# Designing a minibinder against ribonuclease HII

Target sequence: MSTLDLFNYDARYVDIVAGCDEVGRGPLAGPVTVAACIMPHGFFIEGINDSKKLSEKKREQLFEKIIKVAKYEVCSIEPKVIDQINILEATKLAMKTVISKLNAPLTLVDAVNLDIPQKTVSIIKGDATSYSIAAASIIAKVIRDRLMREYDELYPQYGFADNKGYGTSAHILALKTYGETPIHRKSFIKNFI

Starting binder sequence: MLPIPGTDWSYVEMGEDDDGDYISFVSDDGEEVQLYLEEIPGWYSLNMEELLEEAEKELERRR

The target was ribonuclease HII from the Terrabacteria group, and the binder was a 63-residue miniprotein. All structures and binding outcomes here were computed, not measured.

The site centered on two target loops, G24 to L28 and Y166 to G167. The binder's first strand made backbone hydrogen bonds with target G167 and S169. Binder E16 and D21 both hydrogen-bonded to target Y166, and E16 also formed a salt bridge with target K141. A binder loop and helix covered the hydrophobic target residues I87, L88, F188 and F192.

## Trial 1: G20P and L52F

In a word, the prediction for G20P with L52F was worse, and by a wide margin. Binder G20, in the second strand, had grazed target K52, while helical L52 had rested against target F192. The variant could not be placed reliably on the target. Proline may have strained the strand, or phenylalanine crowded F192.

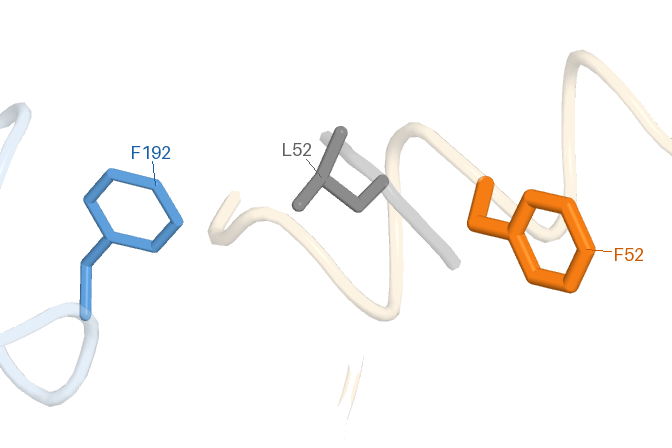
L52F near target F192, overlaid on the earlier pose, with the old side chain gray, the new one orange and the target blue. The close-ups each come from a single predicted structure, whose polar contacts are dashed; the text follows the consensus of the predictions, so the two can differ.

## Trial 2: M14I and M48L

The predicted binding outcome for M14I with M48L, compared with the starting design, was a gain. In the first strand, I14 kept the backbone hydrogen bond to target G167 and the packing on G26, but no longer packed against Y166 or G167. In the helix, L48 kept its backbone bond to target F188 and its contact with F192, giving up packing on L28 and F188. Binder D21 newly settled against target G26.

The contacts alone did not explain the gain, though branched side chains, being less flexible than methionine, may cost less to immobilize. Both substitutions were carried forward.

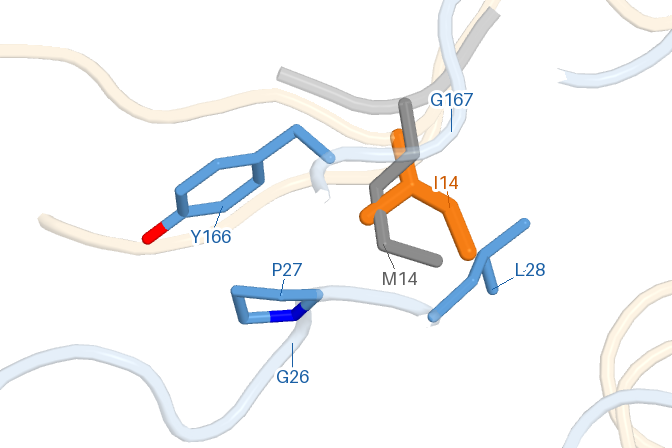
M14I with target G26, P27, L28, Y166 and G167.

## Trial 3: E13K and L52E

The binder was changed by E13K and L52E, and what followed was impaired predicted binding. Strand position 13 only brushed target G167 and T168 with either charge, whereas E52 lost leucine's contact with target F192. Binder Y11, W43 and Y44 gained packing, but the salt bridge from binder E38 to target R25 disappeared, as did the contacts of binder N47 and L48 with target F188. Putting a charge beside an aromatic surface was a plausible cause, and the pair was dropped.

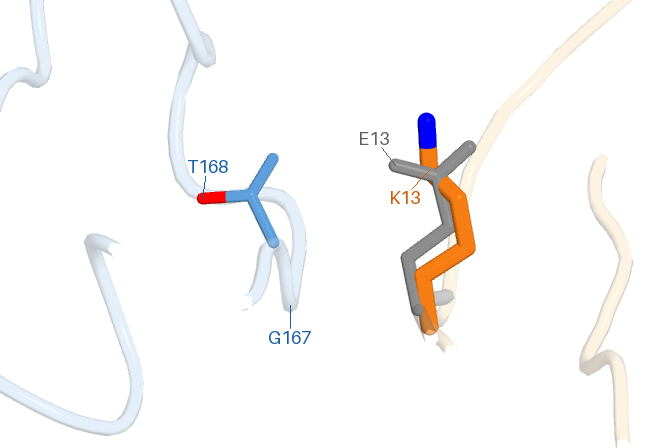
E13K beside target G167 and T168.

## Trial 4: E13M and L37G

With E13M and L37G, the binder was predicted to fall far short of the best design so far. No dependable binding pose emerged, although binder E13 had only skimmed target G167 and T168, and loop residue L37 had scarcely reached target G26. Such light contacts explained little. Glycine may have loosened the loop or removed support within the binder.

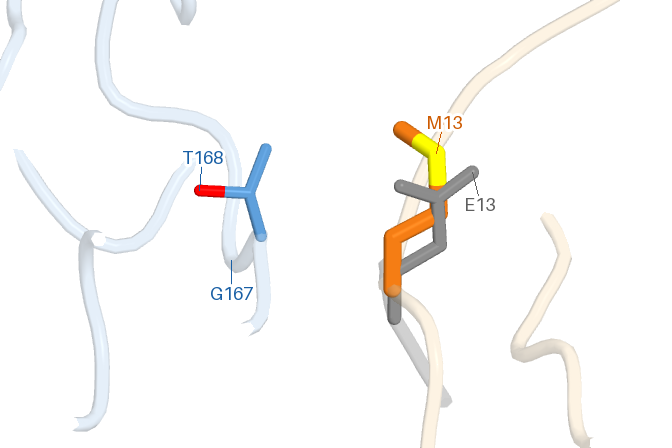
E13M next to target G167 and T168.

## Trial 5: I14S and E16W

Modeling suggested that, upon I14S and E16W, the binder lost much of its affinity. S14 kept the backbone bond to target G167 and added a hydrogen bond there, but stopped packing on G26. Farther along the strand, W16 lay against target K52, K141 and Y166 without glutamate's salt bridge or hydrogen bond. Binder Y11 gained packing, while N47, L48 and L52 lost contacts with target F188 or F192. The added bulk apparently could not repay these losses.

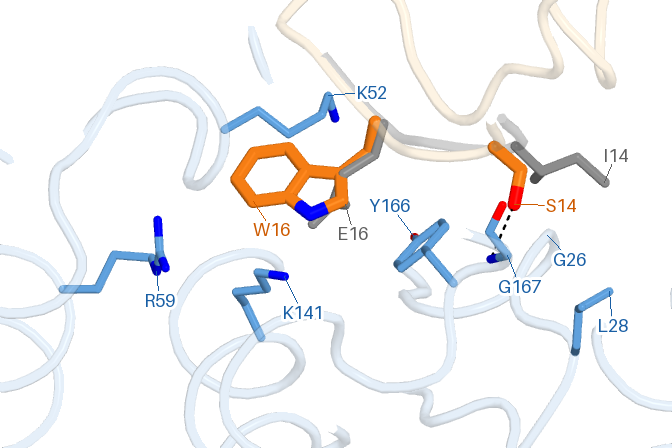
I14S and E16W among target G26, K52, K141, Y166 and G167.

## Trial 6: D21M and L48M

Summed up briefly, the prediction for D21M with L48M was far worse. Binder D21, in the second strand, had linked the central target loops by hydrogen-bonding to the G26 backbone and to Y166. The variant had no trustworthy pose. Since the starting design had accommodated M48, suspicion fell mainly on the loss of aspartate's carboxylate, whose bonds methionine could not reproduce.

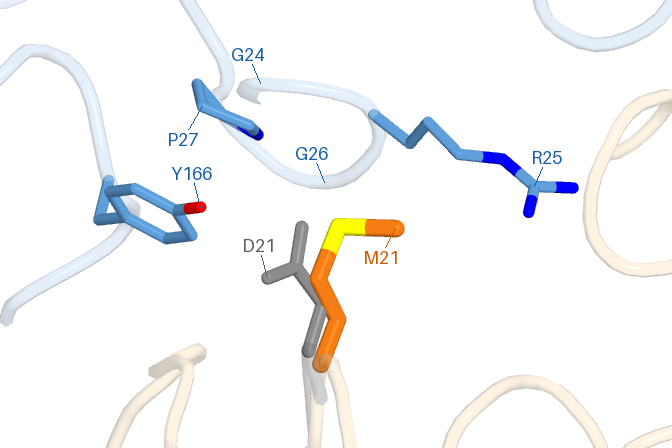
D21M overlaid on the earlier pose, near target G24 to P27 and Y166.

## Trial 7: Y11Q and L48E

For Y11Q with L48E, the computed outcome against the best design so far was a large loss. Binder Y11, in the first strand, had hydrogen-bonded to the backbone of target G167, and L48 had leaned on target F192. The variant's placement was uncertain. Glutamine may have been too short to replace tyrosine, and glutamate was probably costly to bury among hydrophobic residues.

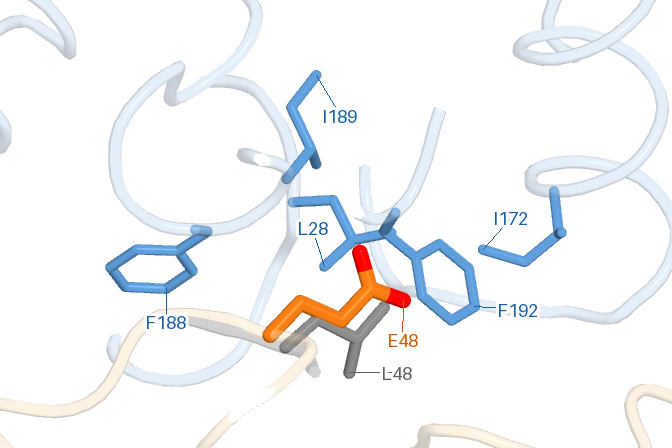
L48E overlaid on the earlier pose, among target L28, I172, F188, I189 and F192.

## Trial 8: V12L and I14E

The first strand received V12L and I14E, and severe impairment of predicted binding followed. The backbones of binder V12 and I14 had bonded to target S169 and G167, respectively, but now no convincing complex formed. A carboxylate may have been poorly suited to the spot where isoleucine had covered target G26, although V12L could also have contributed.

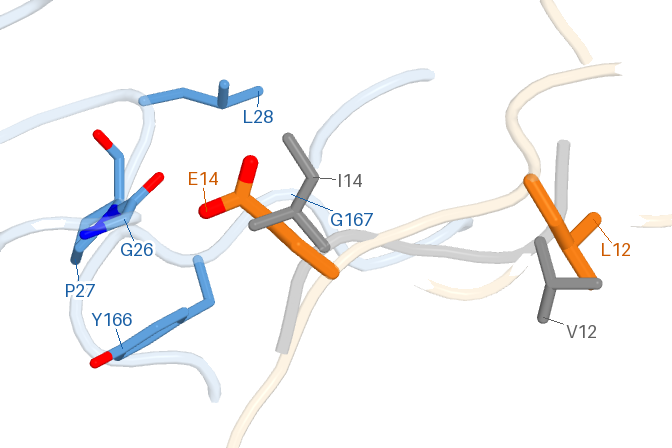
I14E and V12L with target G26, P27, L28, Y166 and G167.

## Trial 9: M1Y and D18W

With M1Y and D18W, the binder was predicted to perform about like the best design so far. Both positions lay in loops. Residue 1 still hardly met target S169, and W18 contacted target K53 as aspartate had. The large rings found no new partners, and neither was kept.

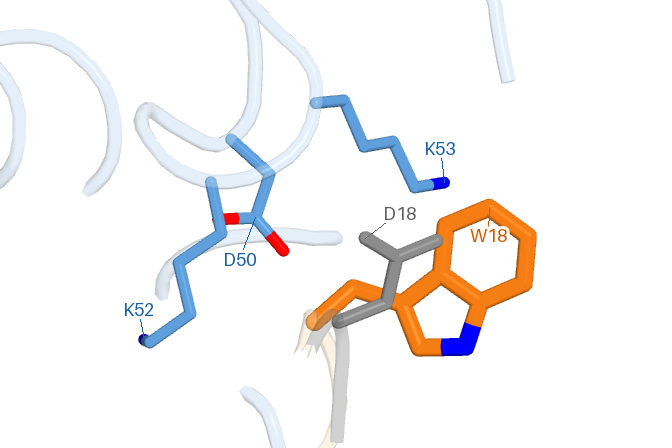
D18W near target D50, K52 and K53.

## Trial 10: I14L and E16W

Modeling suggested that I14L with E16W cost the binder a great deal of affinity. L14 preserved the packing on target G26 and the backbone bond to G167, and also packed against G167. W16 touched target K141 and Y166 but again lacked the salt bridge and hydrogen bond. With position 14 retaining its contacts, this pointed more clearly than trial 5 to a need for glutamate's polar interactions.

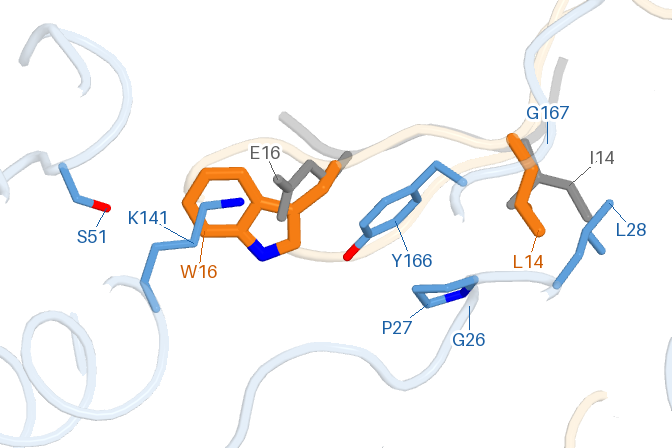
I14L and E16W among target G26, K141, Y166 and G167.

## Trial 11: Y11S and D21S

The short verdict on Y11S with D21S was a much worse prediction, with no reliable pose. Binder Y11 had bonded to target G167, and D21 to target G26 and Y166. Serine can form hydrogen bonds, but it probably lacked the reach of tyrosine or the charge and geometry of aspartate.

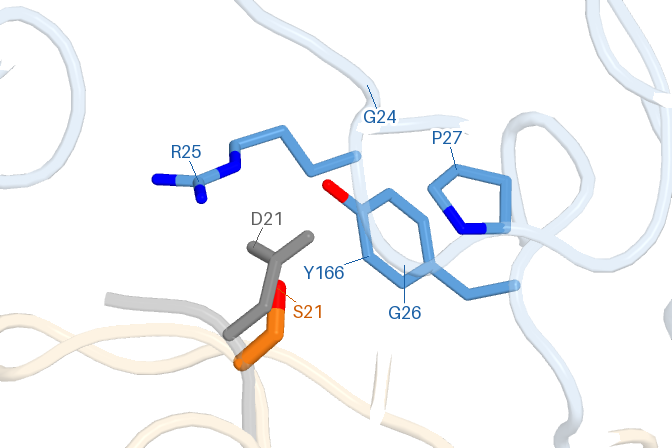
D21S beside target G24 to P27 and Y166.

## Trial 12: I14R and Y44V

The predicted outcome for I14R with Y44V, relative to the best design so far, was a heavy loss. Binder I14 had sat against target G26 and loop residue Y44 against target L88, and the variant's position could not be settled. Arginine may have been too long and polar for the first site, or valine too small for the second.

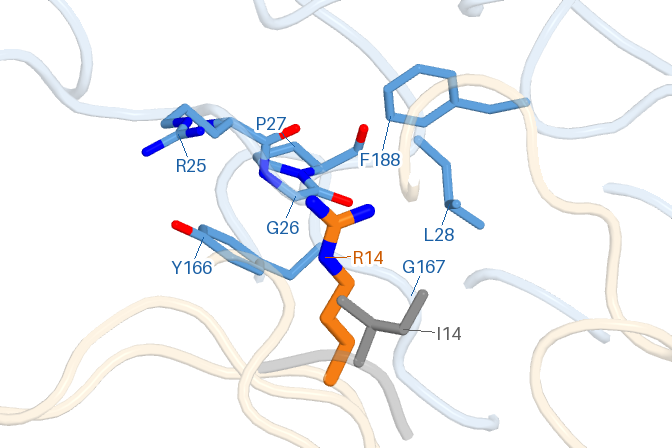
I14R overlaid on the earlier pose, near target R25 to L28, Y166, G167 and F188.

## Trial 13: M1S and E38S

The binder was changed by M1S and E38S, and what followed was enhanced predicted binding. Residue 1 stayed at the fringe of target S169, while loop residue 38 gave up its salt bridge to target R25. New packing joined binder Y11 to target F192, W43 to target F188, and Y44 to target N86. Binder D18 left target K53, and target F188 lost its packing with N47 and its backbone bond with L48.

Better seating of the aromatic residues may have helped, but similar shifts had accompanied the loss in trial 3, so the contacts were an incomplete explanation. Both substitutions were carried forward.

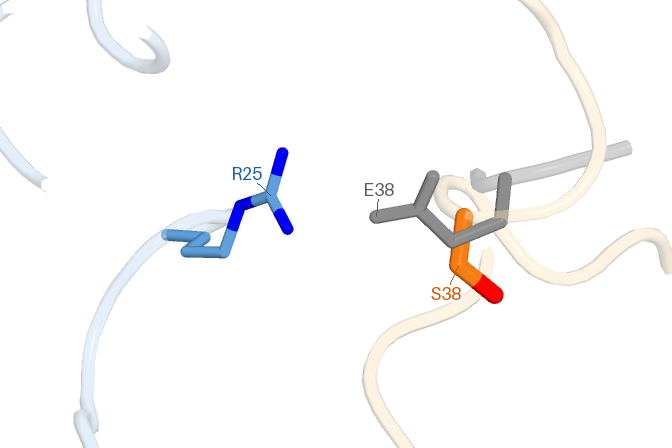
E38S beside target R25.

## Trial 14: I14P and E16N

With I14P and E16N, the binder was predicted to badly underperform the best design so far, and its pose was unresolved. Proline has no backbone NH and distorts strands, which could have broken the pairing with target G167. Neutral asparagine could not replace glutamate's salt bridge to target K141.

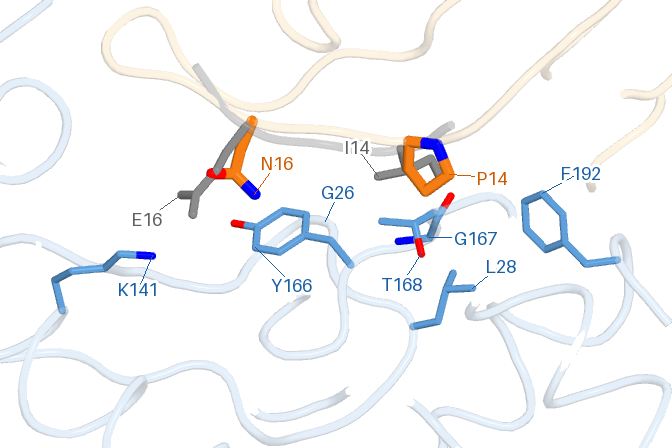
I14P and E16N overlaid on the earlier pose, near target G26, K141, Y166 and G167.

## Trial 15: D19N and Y44F

Modeling suggested that, upon D19N and Y44F, affinity fell sharply. In the binder's loops, D19 had only grazed target K52, while Y44 had nestled against target N86, I87, L88 and F188. No credible pose remained to explain why such conservative substitutions cost so much. Either the charge near K52 or the tyrosine hydroxyl may have mattered.

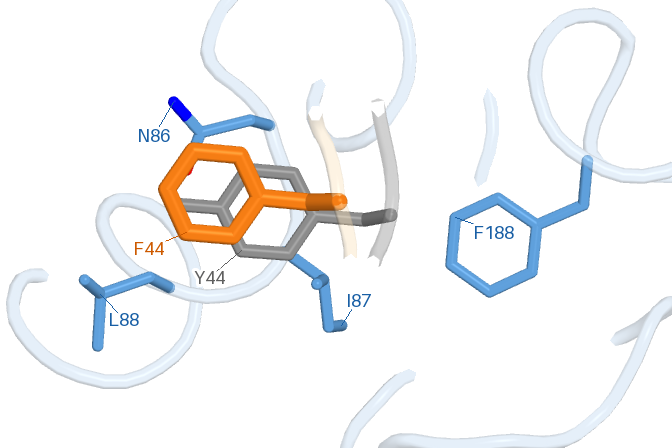
Y44F overlaid on the earlier pose, with target N86, I87, L88 and F188.

## Trial 16: E13L and L48A

In brief, E13L with L48A was predicted to be far worse. Binder E13 had been marginal to target G167 and T168, whereas L48 had been packing on target N191 and F192. The variant lacked a well-defined pose. Alanine probably left a gap against F192, though a cost from E13L could not be excluded.

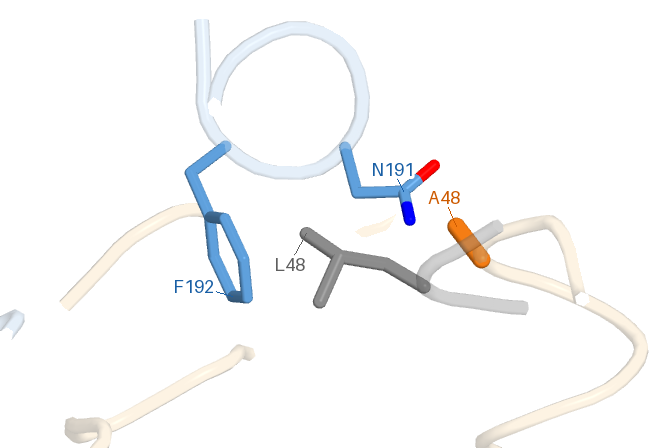
L48A beside target N191 and F192.

## Trial 17: S38E and Y44W

For S38E with Y44W, the computed outcome against the best design so far was a gain. The restored E38 made no lasting target contact, and W44 met the same target residues as tyrosine had: N86, I87, L88 and F188. The larger indole may have covered this patch more fully while retaining a polar group, which phenylalanine and valine lacked. An electrostatic contribution from E38 also remained possible. Both substitutions were carried forward.

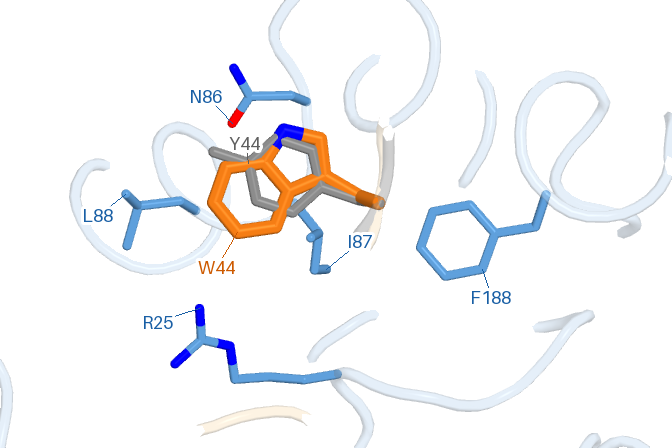
Y44W with target R25, N86, I87, L88 and F188.

## Trial 18: I14M and E16T

Modeling suggested that, upon I14M and E16T, the binder suffered a large loss of affinity. M14 kept its hold on target G26 and G167, but T16 merely packed on Y166, without the hydrogen bond or the salt bridge to K141. Binder D18, E38 and N47 regained earlier contacts, while Y11, W43 and W44 each lost some packing. As methionine had served at position 14 originally, E16T seemed the likelier cause. Neither was kept.

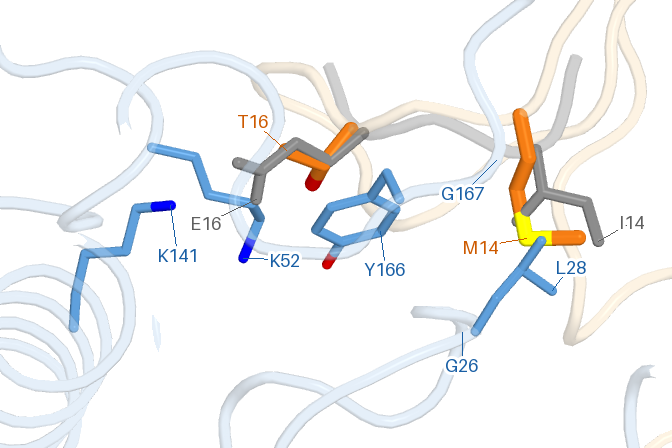
I14M and E16T among target G26, K52, K141, Y166 and G167.

## What the target asked of a binder

The best design overall came from trial 17. It carried M1S, M14I, Y44W and M48L, and was predicted to bind far better than the start, with a confidently modeled interface.

Final sequence: SLPIPGTDWSYVEIGEDDDGDYISFVSDDGEEVQLYLEEIPGWWSLNLEELLEEAEKELERRR

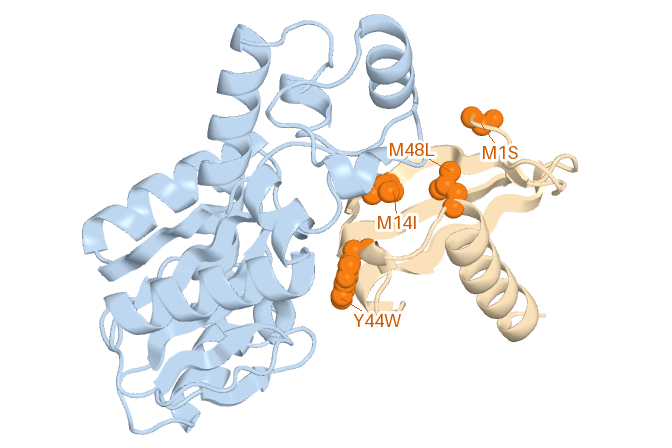
The final complex, with the target pale blue, the binder pale orange and the side chains that differ from the start as orange spheres.

The predictions favored a binder strand whose backbone bonded to target S169 and G167 through positions 12 and 14, with isoleucine at 14 against target G26 and tyrosine at 11 reaching target G167 and F192. They favored carboxylates around target Y166, with binder E16 also pairing with target K141 and D21 with the target G26 backbone. On the hydrophobic surfaces, they favored tryptophans at binder positions 43 and 44, around target I87, L88 and F188, and leucine at 48 against target N191 and F192.

Because substitutions came in pairs, lessons about single positions remained inferences. With that caution, the predictions argued against removing the acids at binder positions 16 and 21, placing charges at 14, 48 or 52, shrinking 11, 44 or 48, and putting proline into the strands.